A binder to this site on the acyl carrier protein from Acidobacteriota faced a mixed chemical problem. Leucine, valine and isoleucine side chains formed a nonpolar patch bordered by carboxylates and other polar groups, so covering the patch also meant approaching groups that are costly to strip of water.

Target sequence: MPPSILDQVRLIASDVFAYQADRIDTTSSPQTIESWDSVQHLNLVLALEDRFQVQLSPEDIERMQTIGDIANLLATKLKTISG

Starting design, a helical minibinder of 94 residues: SEEEKRRLRKLLILFHFLLVQLSKEYGDRFDKYKEILKEIEESGKYSEEEVIRRKREVLREFADEVLDFLEKNPNPPEELLREAKIFARRLEAQ

Predicted starting complex, target first:
């Protein structure tokens, strides 16, 4: 089974934040993941853009408050690109 | 230059992250900087080079105001103060 967008985001976030993937869920945020600071947020944005081959606008980045928000945003972006 | 645009984009990503964190604690106190950045971009008045320069100046003003506010606050959230300092240092380094 190919991994879902959410699963891919969780694995990328796990790597960037040095945080166990099975502890990352859709509600995870900078308030629940201690290592999710500004620098790691930047690294996450860049890693997501590279993995998914997308460009995130300033408005998109502002909406990235939880892992669930990120997965939904990417799902929308990829649907538009493929569409 | 393309490098200057890339550096500015990284600063803007950091700016938006910090602004969201500030908003959770202080509401819309610093939201004016987002609006000023948007106006510079959307006005159509400036060359690409001038847009970069003006946006960097706004980010400097933002950093200065945030640091002044947090350092005068008797008990600022430690993480937020640290993030503001990181942003200011990164802005100066570029």
């Amino acid at each position: 089974m190919p991994p879902s967008i959410l699963d891919q985001v969780r694995l990328i976030a796990s790597d960037v934040f040095a945080y166990q993937a099975d502890r990352i869920d859709t509600t995870s945020s900078p308030q629940t993941i201690e290592s999710w600071d500004s620098v790691q947020h930047l690294n996450l944005v860049l890693a997501l853009e590279d993995r998914f081959q997308v460009q995130l606008s300033p408005e998109d980045i502002e909406r990235m408050q939880t892992i669930g928000d990120i997965a939904n945003l990417l799902a929308t972006k990829l649907k538009t690109i493929s569409g | 230059s393309e490098e200057e645009k890339r550096r500015l984009r990284k600063l803007l990503i950091l700016f938006h992250f910090l602004l969201v964190q500030l908003s959770k604690e202080y509401g819309d106190r610093f939201d004016k900087y987002k609006e000023i950045l948007k106006e510079i971009e959307e006005s159509g008045k400036y060359s690409e080079e001038e847009v970069i320069r003006r946006k960097r100046e706004v980010l400097r003003e933002f950093a200065d105001e945030v640091l002044d506010f947090l350092e005068k606050n008797p008990n600022p959230p430690e993480e937020l103060l640290r993030e503001a300092k990181i942003f200011a240092r990164r802005l100066e380094a570029q």

All structures and binding effects described here were predicted by computation, and none was measured. Each mutant carried one replacement in the current lead, which at first was the starting design.

## Mutant F17H

In comparison to the current lead, the binder carrying F17H showed a large loss of predicted affinity. F17, in binder helix 1, had rested against target P30, W36, D37, S38 and H41. Histidine reached only the last two, and binder K24 stopped packing against target Q31. The smaller, more polar ring probably covered this surface too poorly.

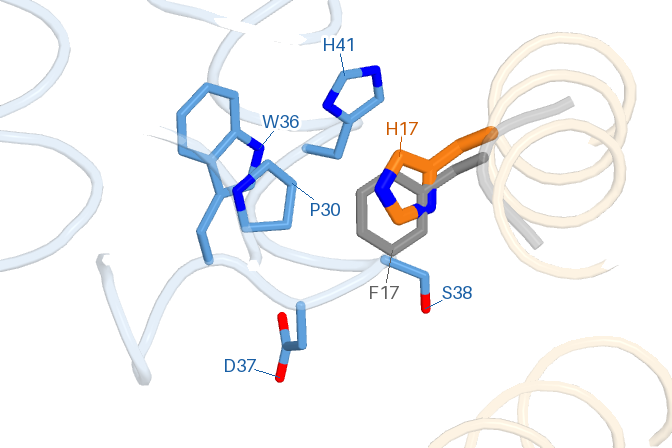
F17H beside target P30, W36, D37, S38 and H41, with the old side chain gray, the new one orange and target residues blue. Each close-up shows one of several predicted models, with close polar atoms joined by dashes; the discussion ignores those that don't recur across predictions.

## Mutant F17Q

The F17Q mutant was predicted to underperform the current lead by a wide margin. Glutamine could not be placed reliably in the model, so its contacts were uncertain. A flexible amide was plausibly a poor substitute for the broad, rigid face of the ring.

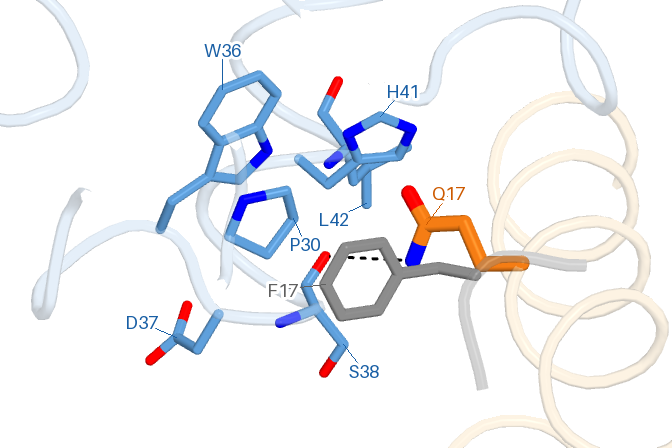
F17Q near target P30, W36, D37, S38, H41 and L42.

## Mutant K24V

The replacement K24V was made in binder helix 1, and the computed outcome was a decline in binding. Lysine had lain against target Q31 and hydrogen-bonded to it. Valine, short and without a side-chain donor, only grazed that residue, suggesting that reach and polarity mattered here.

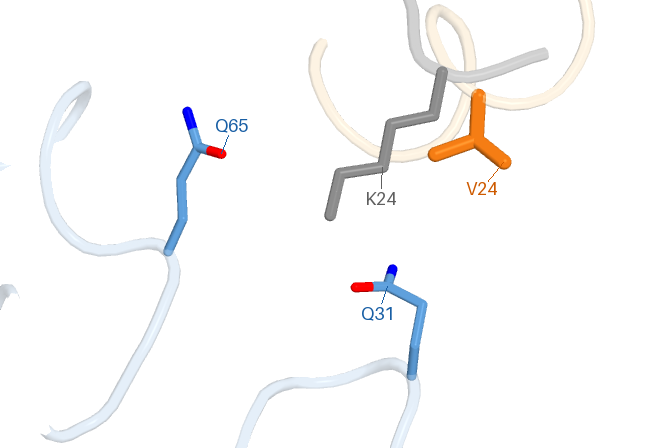
K24V with target Q31 and Q65.

## Mutant F17S

With F17S in place, predicted binding was weaker than for the current lead. The ring's contacts dwindled to a glancing touch on target H41. Binder Q21 and K24 lost their hydrogen bonds to target Q31, although binder V20 gained contact with target E62. Loss of the ring probably caused the decline, but the contacts did not clearly explain why serine cost less than histidine or glutamine.

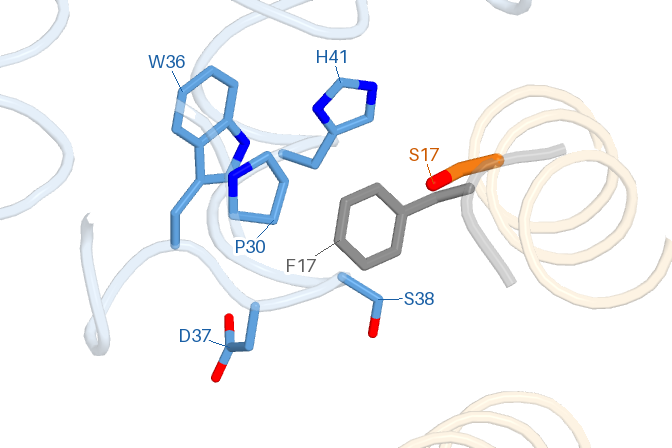
F17S beside target P30, W36, D37, S38 and H41.

## Mutant F17Y

F17Y, compared with the current lead, was predicted to enhance affinity greatly. Tyrosine kept the ring against target P30, D37, S38 and H41, and exchanged packing against target W36 for a hydrogen bond to its backbone. Binder V20 came to rest on target E62, while binder K24 lost its packing against target Q31. The hydroxyl apparently added a directional anchor to an aromatic shape that already fitted. This mutant became the current lead.

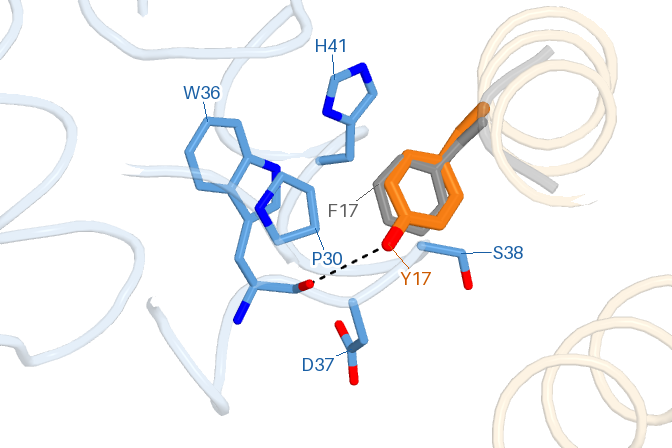
F17Y among target P30, W36, D37, S38 and H41.

## Mutant E79K

E79K pushed predicted binding downward. E79, in binder helix 4, had made no lasting contact with the target, and lysine merely brushed target P30, E34 and W36 without forming a salt bridge. Binder K24 regained packing against target Q31, while binder V20 left target E62. These small shifts offered no clear explanation.

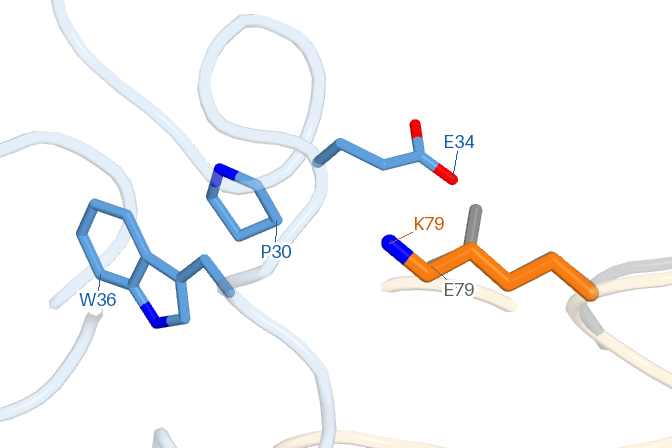
E79K near target P30, E34 and W36.

## Mutant K10W

Relative to the current lead, the binder carrying K10W showed a loss of computed affinity. K10, in binder helix 1, had leaned on target L42, and tryptophan reached target L46 as well. The wider nonpolar contact did not account for the result, though removing a positive charge near an acidic target may have contributed.

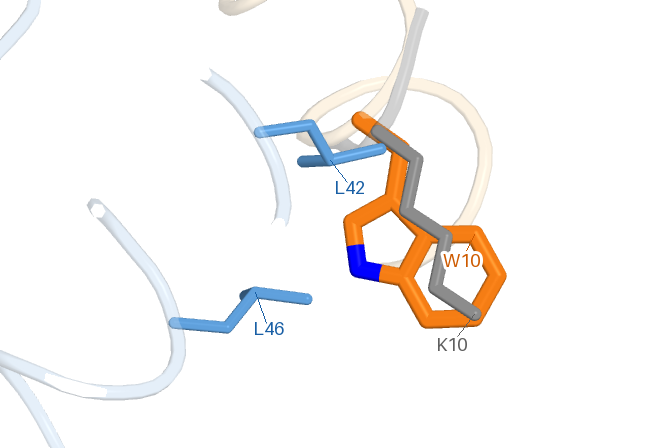
K10W with target L42 and L46.

## Mutant I13Y

The I13Y mutant fell far short of the current lead in modelled binding. I13, in binder helix 1, had sat on the nonpolar patch of target L42, V45 and I61. Tyrosine retained these contacts and extended to target E49 and L56, hydrogen-bonding to the former and to the backbone of the latter. Crowding or the burial of polar groups may have outweighed the new bonds, but the contacts alone did not explain the loss.

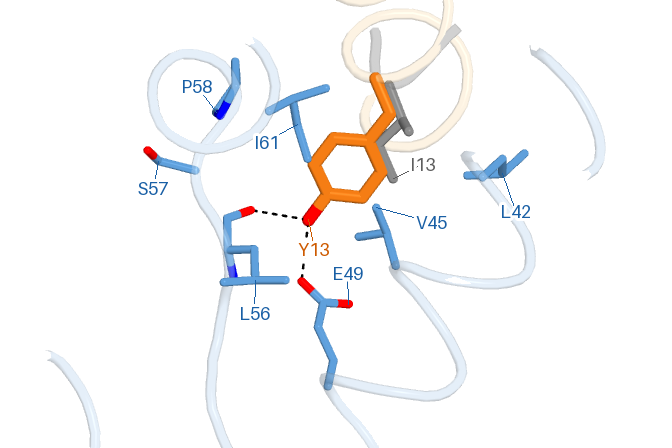
I13Y among target L42, V45, E49, L56 and I61.

## Mutant H16W

When H16W was introduced into binder helix 1, the predicted outcome was a steep decline. In the current lead, histidine lay against target P58 and E62 and hydrogen-bonded to E62. Tryptophan touched both and added target I61, but lost the bond. A compact polar ring seemed to suit the neighboring carboxylate better than a bulky indole.

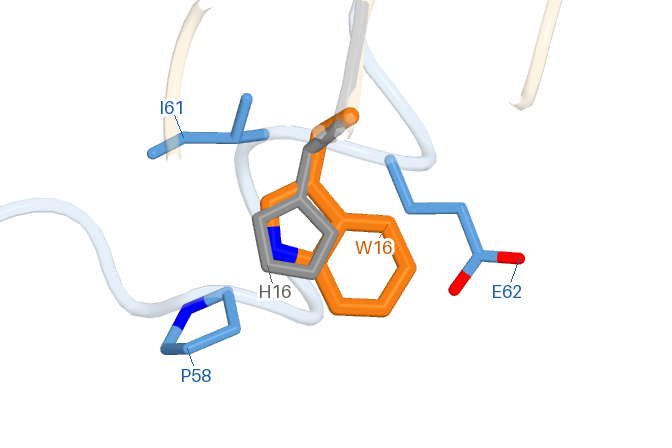
H16W beside target P58, I61 and E62.

## Mutant R9Y

With R9Y in place, computed binding was much weaker than for the current lead. R9, in binder helix 1, had formed a salt bridge with target E49 and a hydrogen bond to the backbone of target L56. Tyrosine hydrogen-bonded to both and touched target I61, but its neutral side chain could not supply the ion pair, a likely source of the loss. Binder H16 and V20 also lost contacts around target P58 and E62.

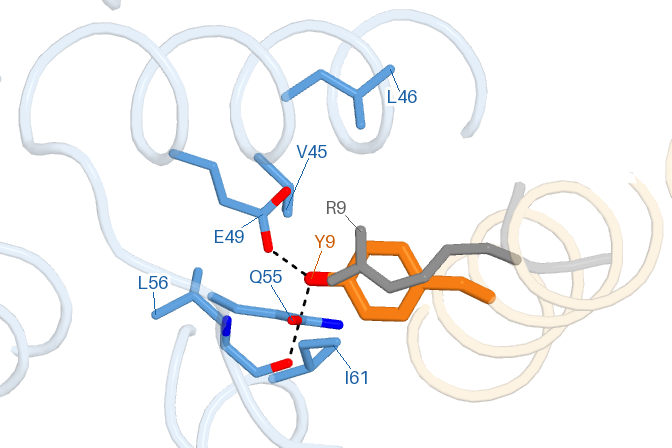
R9Y near target V45, E49, L56 and I61.

## Mutant R9K

R9K, compared with the current lead, was predicted to reduce affinity sharply. Lysine preserved the salt bridge with target E49 but not the hydrogen bond to the backbone of target L56, and binder H16 and V20 parted from target E62. Together with R9Y, this suggested that the position needed both charge and backbone bonding, which arginine's branched guanidinium group could provide at once.

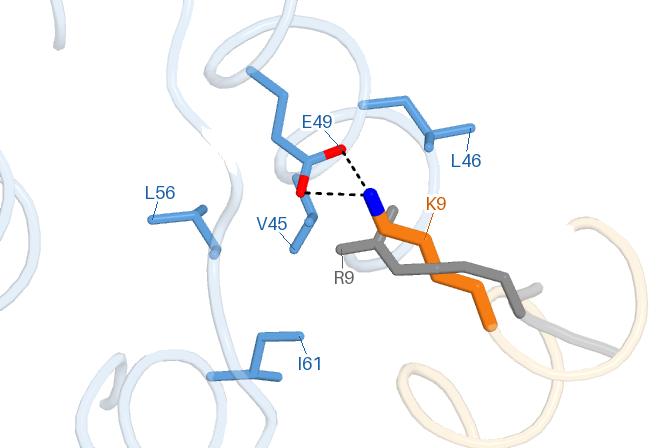
R9K near target V45, E49, L56 and I61.

## Mutant K34H

K34H drove predicted binding far downward. K34, in binder helix 2, had made a salt bridge with target E62. Histidine, usually neutral, offered a hydrogen bond and packing instead, while binder H16 and V20 lost contacts around target P58 and E62. The carboxylate appeared to favor a fully charged partner at this position.

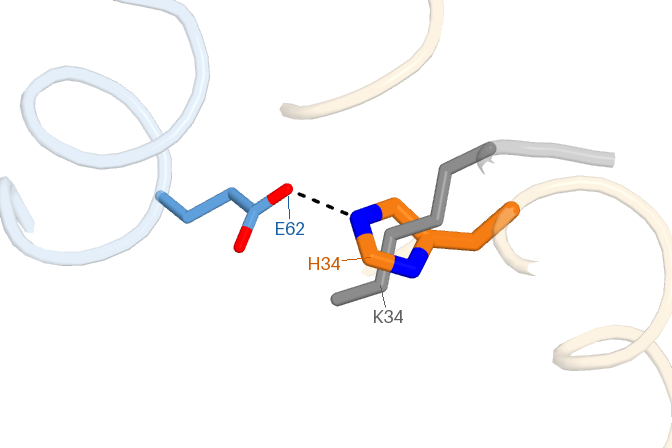
K34H with target E62.

## Mutant Y17L

Against the current lead, the binder carrying Y17L showed a large drop in predicted affinity. Leucine touched target H41 and I61, abandoning target P30, D37 and S38 and the backbone bond to W36. Binder E83 also lost its packing and backbone hydrogen bond at target S38. Hydrophobicity alone was apparently no substitute for a flat ring tipped with a hydroxyl.

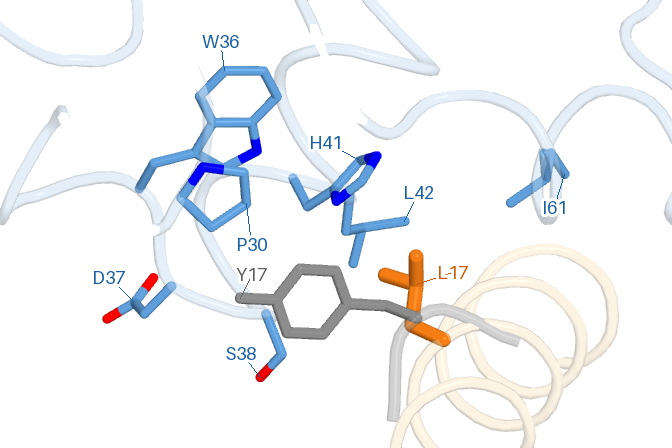
Y17L among target P30, W36, D37, S38, H41 and I61.

## Mutant E83N

The E83N mutant was predicted to bind far less well than the current lead. E83, in binder helix 4, had hydrogen-bonded to both the side chain and backbone of target S38, despite lying near the negative charge of target D37. The shorter, neutral asparagine removed that repulsion and kept the side-chain bond, but lost the backbone bond, which was probably worth more.

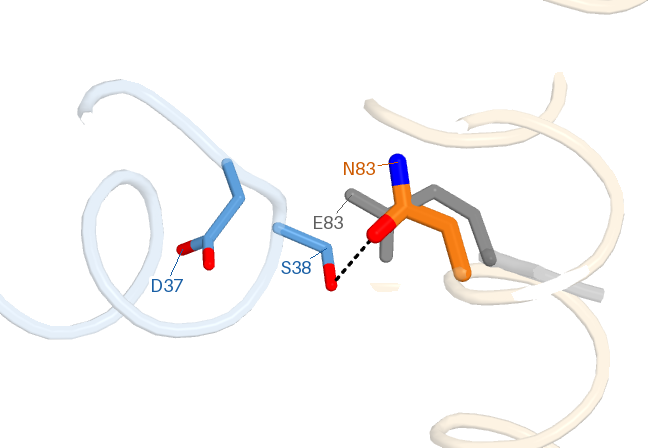
E83N beside target D37 and S38.

## Mutant K38Q

The replacement K38Q was made in binder helix 2, and predicted binding stayed about the same. Lysine had only skimmed target E59, and glutamine made no persistent contact, so there was probably little to lose. The replacement was not carried forward.

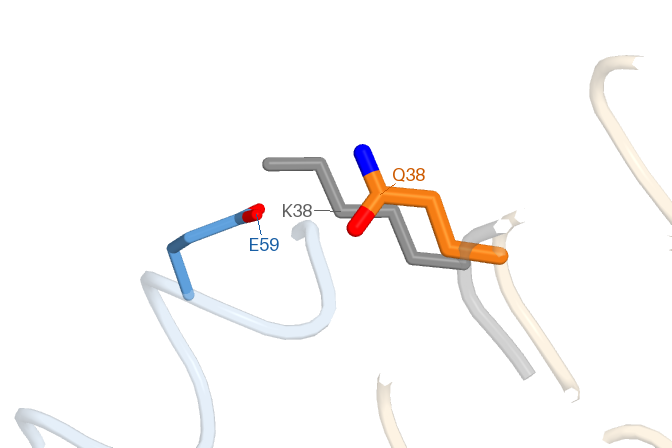
K38Q near target E59.

## Mutant K34R

With K34R in place, predicted binding was stronger than for the current lead. Arginine kept the salt bridge with target E62 and also packed against that residue. Lysine had supplied the ion pair and histidine the packing, so the gain plausibly came from combining them. This mutant became the current lead.

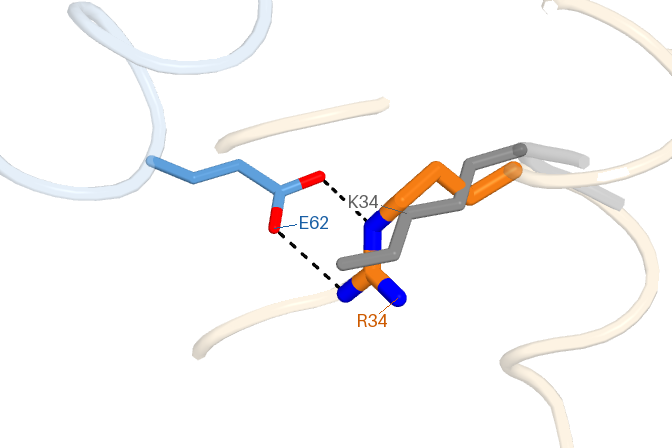
K34R with target E62.

## The resulting interface

The best design carried F17Y and K34R. Its interface was modelled with confidence, and its predicted binding was far stronger than that of the starting design.

Final sequence: SEEEKRRLRKLLILFHYLLVQLSKEYGDRFDKYREILKEIEESGKYSEEEVIRRKREVLREFADEVLDFLEKNPNPPEELLREAKIFARRLEAQ

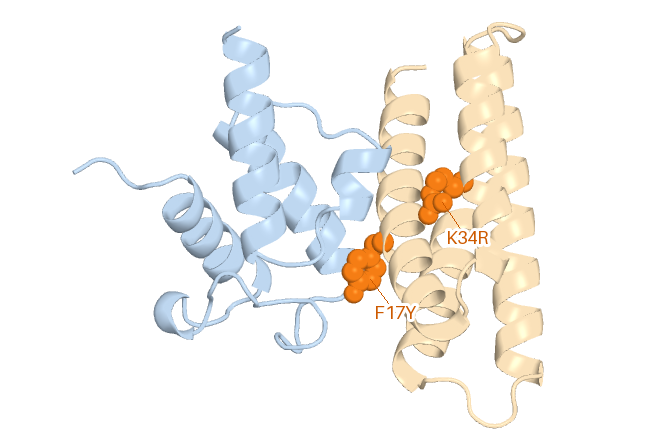
The whole final complex, with the target pale blue, the binder pale orange and the side chains introduced by F17Y and K34R as orange spheres.

The predictions favored a binder whose first helix covered the nonpolar patch with aliphatic I13 and L14, flanked by K10, and placed tyrosine at position 17 to combine ring packing with a bond to the backbone of target W36. On the acidic border they favored arginines, with binder R9 engaging target E49 and the L56 backbone, and binder R34 joining H16 and V20 around target E62. Binder E83 held target S38 through side chain and backbone, while the long polar side chains of binder Q21 and K24 reached target Q31. Binder L14, V20 and Q21 were never varied, so their roles rested on modelled contacts alone.

The predictions disfavored smaller or nonaromatic residues at binder position 17, bulky aromatics at 10, 13 and 16, loss of positive charge at 9 or 34, and shorter side chains that surrendered hydrogen bonds at 9, 24 or 83. Extra contact alone was a poor guide: the replacements that improved predicted binding kept the existing ring or charge and added an interaction to it.